# Design review: a minibinder for an addiction module antidote protein

The target was an addiction module antidote protein from Pseudomonadota, or possibly one domain of it. Its binding site was a mostly helical surface of hydrophobic side chains interspersed with charged ones.

Target sequence: MAEKLLDLDLADLLTSKAGIKVFLADAFETGDAKHIATALGVVARSKGMSKIATATGLNREQLYKSLSGTGNPTLETTLAVMKALDLSLAPAKLKKAA

Starting minibinder, 77 residues: SEYIRRFLRLVARAIPRAIARIEALEAELREAEAEGDSPDVRERVEQLRHQIEFTEFVLRFLRQMRRELRAELARAQ

The binder's first helix lay against target Ala2, Asp9, Asp12 and Leu13, while its second covered a surface including target Phe23, Ala27, His35 and Val42. All structures were computed, and the outcomes drawn from them are predictions, not measurements. Each step mutated the parent, the best design up to that point, and mutations were carried forward only where stated.

## The target's N-terminus and the surface around Thr38

Step 1 combined Val11Ala, Arg21Gly, Glu35Ala and Arg60Glu, and predicted binding was weaker. In the first helix, Val11 had touched target Leu13 and Arg21 target Ala2; the other two had no stable partners. The variant could not be placed reliably, perhaps because it lost that packing or because glycine loosened the helix.

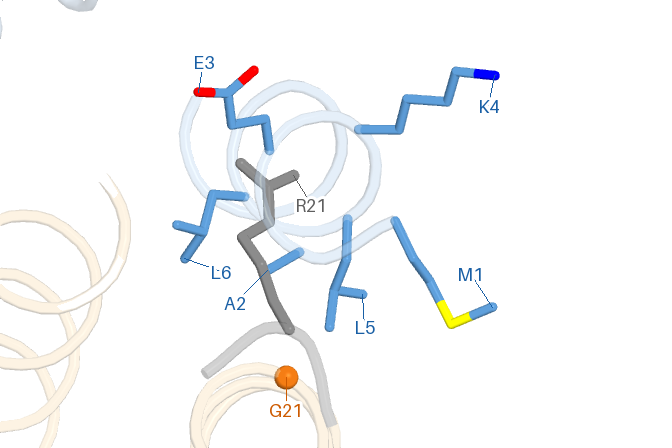
Arg21Gly near target Ala2, Glu3 and Lys4, with the old side chain gray, the new one orange and the target's residues blue. In every panel, a dashed line is a polar contact in that particular model; some don't hold up in repeat predictions, and the text doesn't count them.

In step 2, Ala14Leu and Phe54Ile made the design far less likely to bind, by the model. Ala14 had rested against target Asp9, and the second helix's Phe54 against target His35, Thr38, Ala39 and Val42. No clear pose emerged; leucine may have crowded the aspartate, or isoleucine covered less surface than the ring.

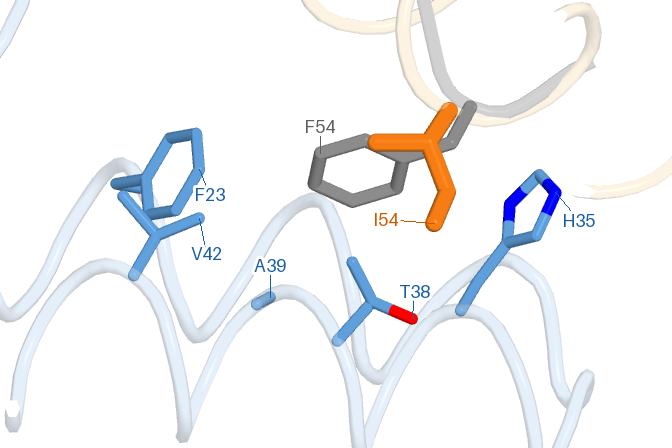
Phe54Ile, overlaid on the parent's pose, near target His35, Thr38, Ala39 and Val42.

Leu10Phe with Phe54Arg, step 3, was predicted to be very damaging. Binder Leu10 had contacted target Asp12. The variant's placement was uncertain, but arginine at position 54 would bring a charge beside nonpolar target Ala39 and Val42, a plausible cost.

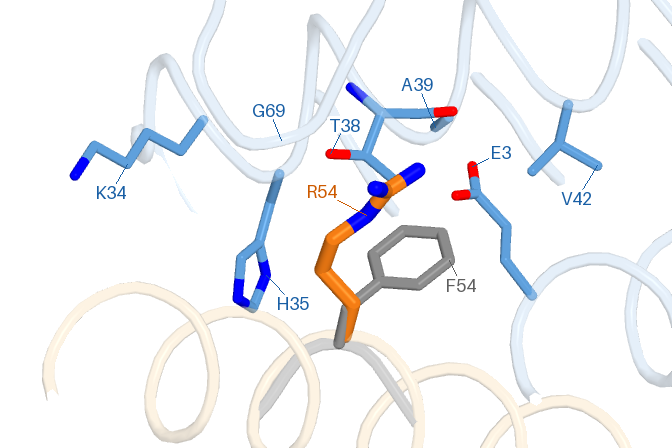
Phe54Arg, overlaid on the parent's pose, near target Thr38, Ala39 and Val42.

Step 4 paired His50Phe with Arg60Gln, and the modelled interaction got stronger. His50 had met target Lys34, His35 and Gly69 and hydrogen-bonded to target Thr38. Phenylalanine kept those neighbors, replaced the bond with packing and reached target Met1, suggesting that a nonpolar ring suited this spot. Position 60 had no lasting contact before or after. Elsewhere, binder Arg21 gained a hydrogen bond to the backbone of target Lys4, and binder Gln47 left target Thr70. Both mutations were kept.

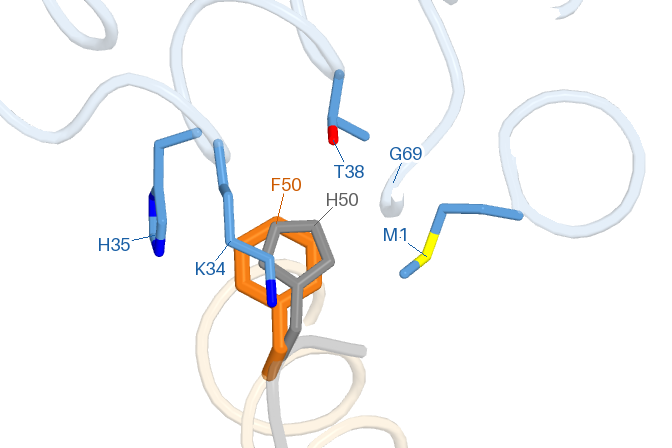
His50Phe among target Met1, Lys34, His35, Thr38 and Gly69.

With Phe50Val, Gln51Leu, Glu53Asn and Met65Ile in step 5, predicted binding was much weaker. Gln51 had touched target Met1, Glu53 had grazed target His35, and Met65 had no regular partner. Valine was probably too short to replace the ring at position 50, although no dependable complex was available to show it.

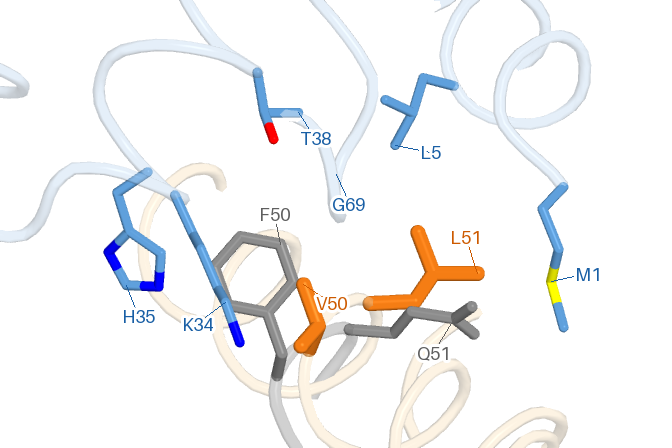
Phe50Val and Gln51Leu beside target Met1, Lys34, His35 and Thr38.

## Target Phe23 and the nearby aspartates

Step 6, Arg13His and Phe61Leu, was expected to hurt badly. Arg13 had formed a salt bridge with target Asp9, and Phe61 had leaned on target Val22 and Phe23. The pose was unresolved, but a shorter, mostly neutral histidine and a smaller leucine could each have eroded those interactions.

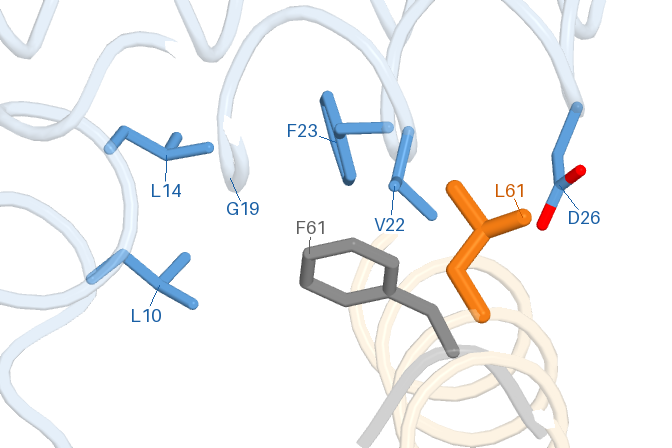
Phe61Leu near target Leu14, Val22 and Phe23.

Val11Arg and Phe57Thr in step 7 left the design much less likely to bind, by the model. Val11 had met target Leu13, while Phe57 had spanned target Phe23, Asp26, Ala27 and Thr30. Both mutations put polar groups against hydrophobic surface, which may be why the binder found no settled position.

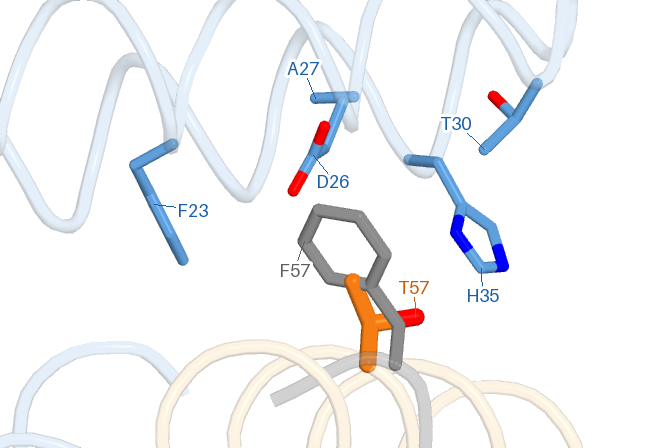
Phe57Thr, overlaid on the parent's pose, near target Phe23, Asp26, Ala27 and Thr30.

After Val58Met and Met65Leu in step 8, the modelled interaction got weaker. Position 58 still touched target Leu10, and position 65 still lacked a steady partner. The distant hydrogen bond from binder Arg21 to target Lys4 disappeared, but the local contacts did not explain the result.

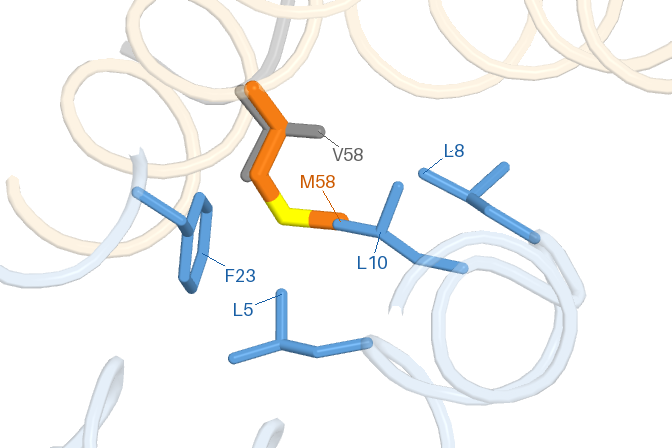
Val58Met beside target Leu10 and Phe23.

Step 9 introduced Phe7Met, Pro16Arg, Arg21Leu and Gln64Lys, a set predicted to be advantageous. Met7 settled against target Leu13, which phenylalanine had only brushed. Leu21 exchanged arginine's contacts with target Lys4 for packing against target Ala2 and Glu3, and Lys64 turned a marginal contact with target Asp26 into a salt bridge. Arg16 found no partner. The first helix also gained packing at target Leu5 and Asp9, as the second lost it at target Met1 and Leu5. No single mutation could be credited, and all four entered the parent.

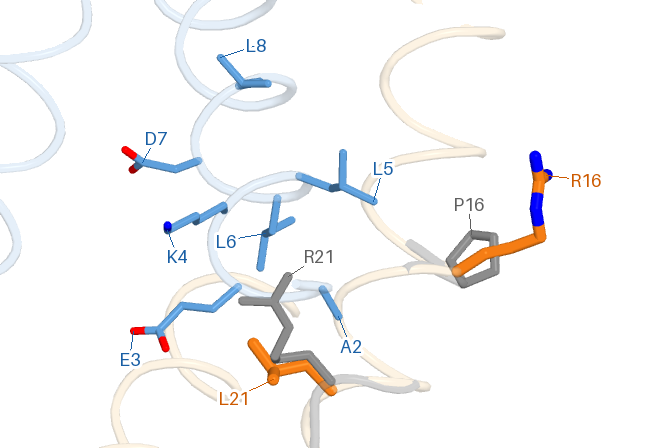
Arg21Leu and Pro16Arg with target residues Ala2 through Leu8.

## Around target His35 and Ala27

Step 10 made Leu10His and Phe50Glu, and predicted binding was far weaker. His10 only skimmed target Asp12 and Leu13, where leucine had sat against Leu13. Glu50 retained target Lys34 but lost the ring's contacts with target His35, Thr38 and Gly69, and binder Phe57 also left His35. Reduced nonpolar coverage was the likely cost.

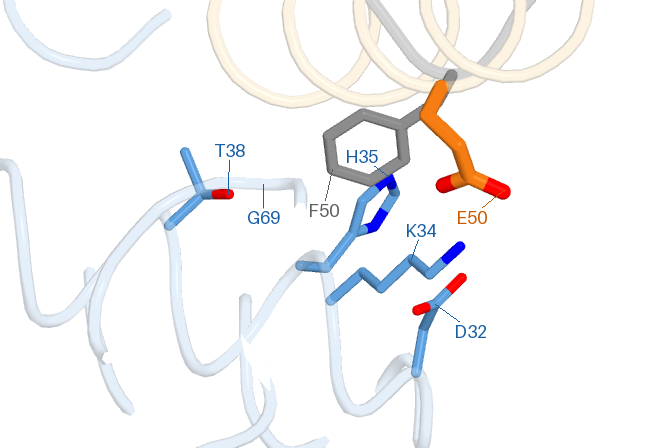
Phe50Glu near target Asp32, Lys34, His35 and Thr38.

Phe54Tyr and Phe57Glu, step 11, were predicted to be severely damaging. The original rings had together covered a surface including target Phe23, Ala27, Ala39 and Val42. With no trustworthy pose, the explanations remained tentative: a buried hydroxyl at position 54, or an acid at 57 near target Asp26.

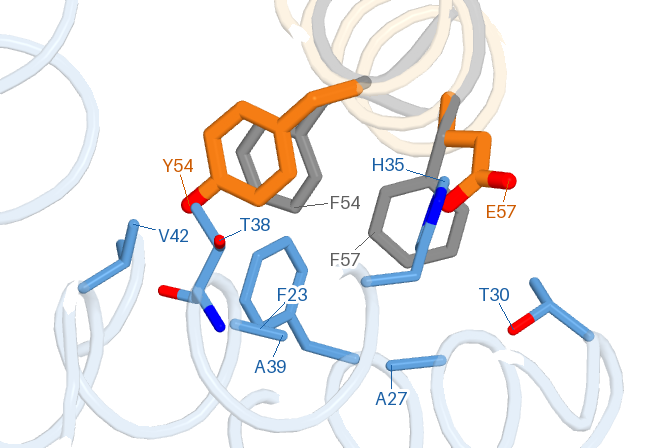
Phe54Tyr and Phe57Glu, overlaid on the parent's pose, near target Phe23, Ala27, His35 and Val42.

In step 12, Leu10Asn and Phe57Met weakened the modelled interaction. Asn10 kept target Leu13 and added Asp12, while Met57 held target Ala27 but gave up Phe23, Asp26 and His35. Binder Leu21 gained contacts and binder Glu28 formed a salt bridge with target Lys4, but binder Ala14 and Arg17 lost their packing against target Asp9. The losses apparently outweighed the gains.

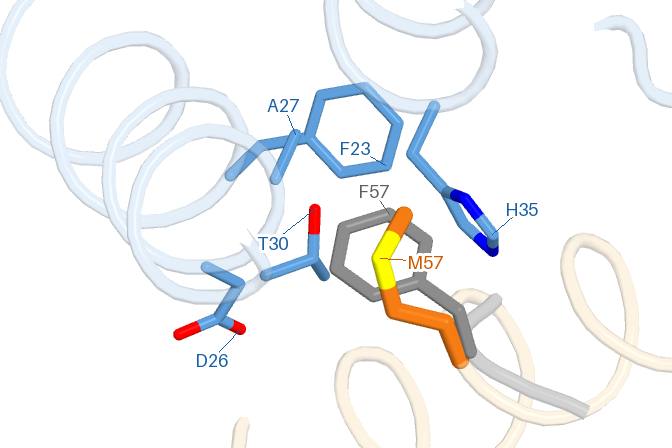
Phe57Met beside target Phe23, Asp26, Ala27 and His35.

Glu53His with Phe61Leu, step 13, was expected to hurt greatly. Glu53 had sat near the like charge of target Asp32, and Phe61 against target Leu14, Val22 and Phe23. No convincing complex formed; any relief of repulsion may have been overwhelmed by losing the ring.

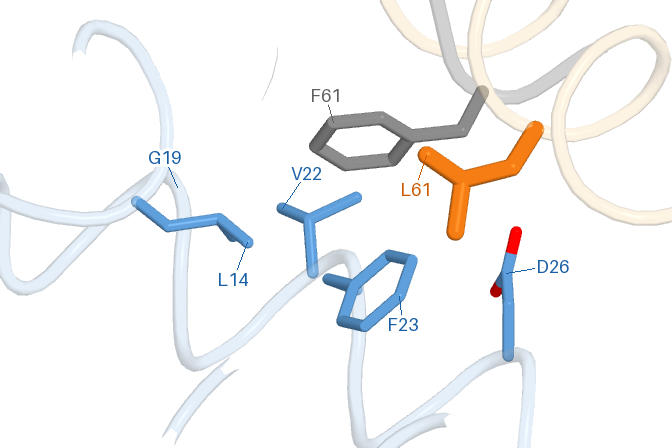
Phe61Leu with target Leu14, Gly19, Val22 and Phe23.

Step 14 combined Glu53Ser and Phe57Leu, making the design more likely to bind, by the model. Serine removed the negative charge near target Asp32 and hydrogen-bonded to target His35. Leu57 retained only target Ala27, while binder Val58 gained target Phe23. The serine plausibly compensated for the reduced coverage at position 57, though neither mutation was tested alone. Both were carried forward.

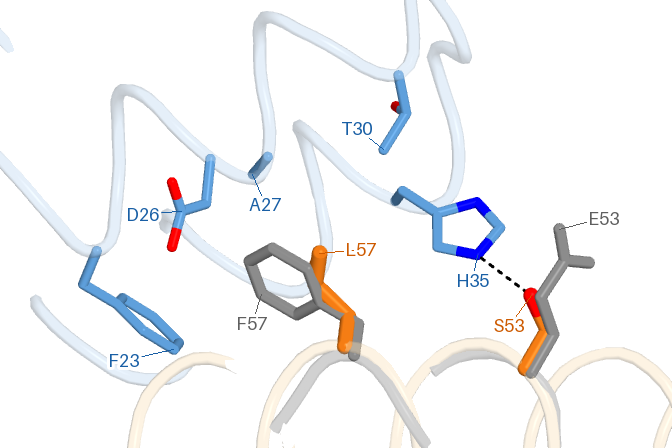
Phe57Leu and Glu53Ser near target Phe23, Ala27 and His35.

## Contacts across both binder helices

With Arg13Leu and Phe61Leu in step 15, the modelled interaction got much weaker. Position 13 lost its salt bridges to target Asp9 and Asp12, and Leu61 kept target Val22 and Phe23 but no longer reached Leu14. Binder Ala14 and Ala18 also lost contact. A new hydrogen bond from binder Gln60 to target Asp26 evidently did not make up the difference.

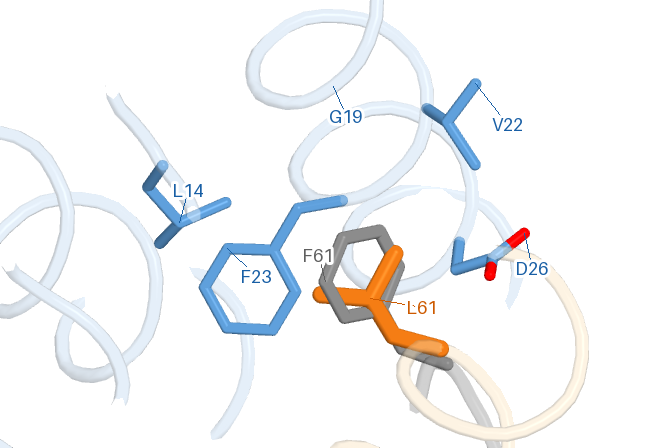
Phe61Leu beside target Leu14, Val22, Phe23 and Asp26.

Step 16 brought Ala14Gln, Glu46Ile, Phe54Leu and Leu57Phe, together predicted to be highly damaging. Ala14 had adjoined target Asp9, Glu46 had grazed target Lys34, and Leu57 had touched target Ala27. The binding mode was unclear, but restoring a ring at 57 did not appear to offset the other changes, including removal of the one beside target Ala39 and Val42.

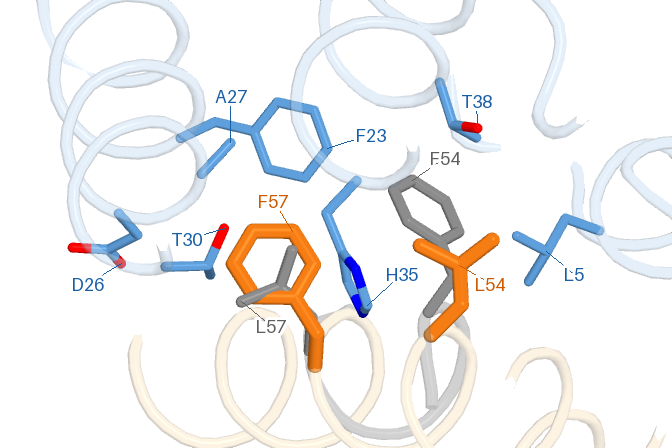
Phe54Leu and Leu57Phe near target Phe23, Ala27, His35 and Thr38.

Arg13Val, Leu21Lys, Phe54Tyr and Val58Ala in step 17 gave far weaker predicted binding. They removed the charge facing target Asp9 and Asp12, replaced the leucine at target Glu3, added a hydroxyl near target Ala39, and shortened the side chain against target Leu10 and Phe23. The model offered no firm pose to distinguish these effects.

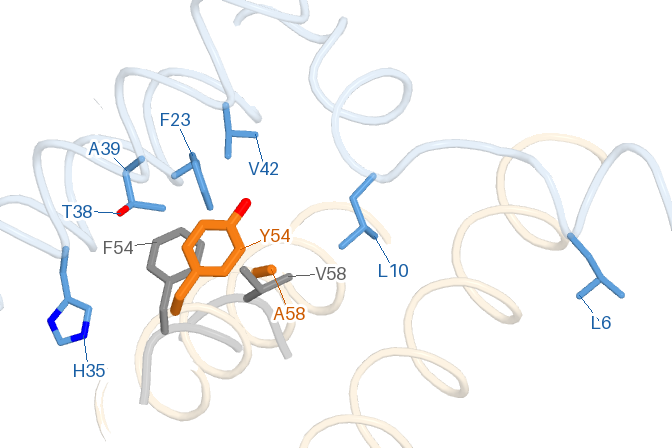
Phe54Tyr and Val58Ala among target Leu10, Phe23, Ala39 and Val42.

Step 18, comprising Leu10Met, Ala18Val, Phe50Tyr and Phe61Ile, was expected to hurt severely. Binder Leu10 and Ala18 had met target Leu13 and Leu6 respectively, and the rings had covered the patches around target Thr38 and Val22. These fairly conservative changes left no well-defined complex, suggesting that shape mattered alongside hydrophobicity.

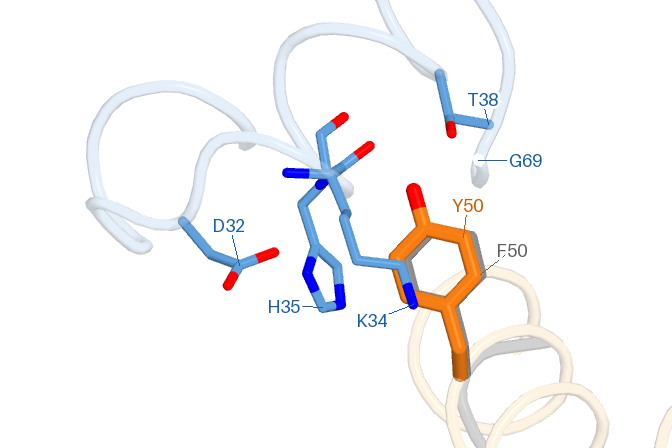
Phe50Tyr, overlaid on the parent's pose, near target Lys34, His35, Thr38 and Gly69.

In step 19, Ala18Val and Leu57Lys made binding far less likely, by the model. Val18 lost alanine's contact with target Leu6, Lys57 shifted from target Ala27 to Thr30 and His35, and binder Ala14 left target Asp9. Branched valine may have fitted the helix poorly, and lysine may have avoided the nonpolar patch.

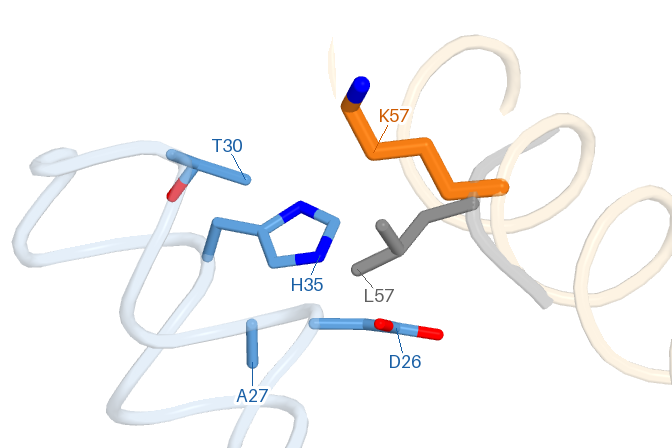
Leu57Lys beside target Asp26, Ala27, Thr30 and His35.

## The interface as a whole

The best design came from step 14 and carried Phe7Met, Pro16Arg, Arg21Leu, His50Phe, Glu53Ser, Phe57Leu, Arg60Gln and Gln64Lys. Its interface was modelled with confidence, and its predicted binding was far stronger than the starting design's.

Final sequence: SEYIRRMLRLVARAIRRAIALIEALEAELREAEAEGDSPDVRERVEQLRFQISFTELVLQFLRKMRRELRAELARAQ

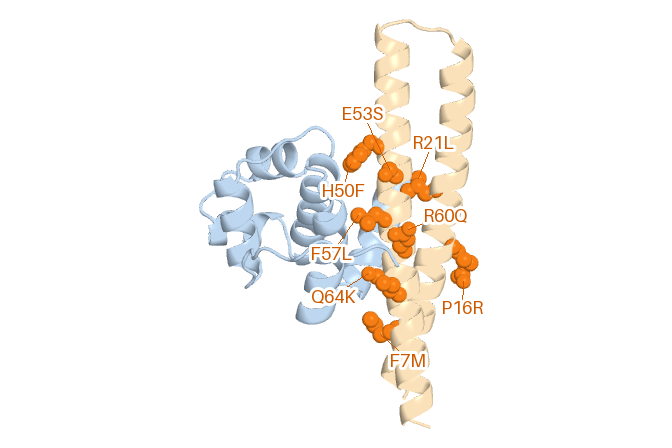
The final complex, with the target pale blue, the binder pale orange and side chains that differ from the start as orange spheres.

Because mutations always came in groups, preferences at single positions remain inferences. On the binder's second helix, the predictions favored phenylalanine at 50 and 54, around target His35 and Thr38, and at 61, against target Leu14, Val22 and Phe23. Nonpolar Leu57 and Val58 lay between these rings, supported by a small, neutral hydrogen-bonding residue at 53 and a lysine at 64 facing target Asp26.

On the first helix, they favored arginines at 13 and 17 for the acidic patch of target Asp9 and Asp12, alanines at 14 and 18, and hydrophobic side chains at 7, 10 and 11 around target Leu13. They disfavored designs with bulkier residues at 14 or 18, an uncharged residue at 13, or a polar or charged one at 57. Most consistently, every variant that replaced binder Phe50, Phe54 or Phe61, even with tyrosine or an aliphatic residue, was predicted to bind far more weakly.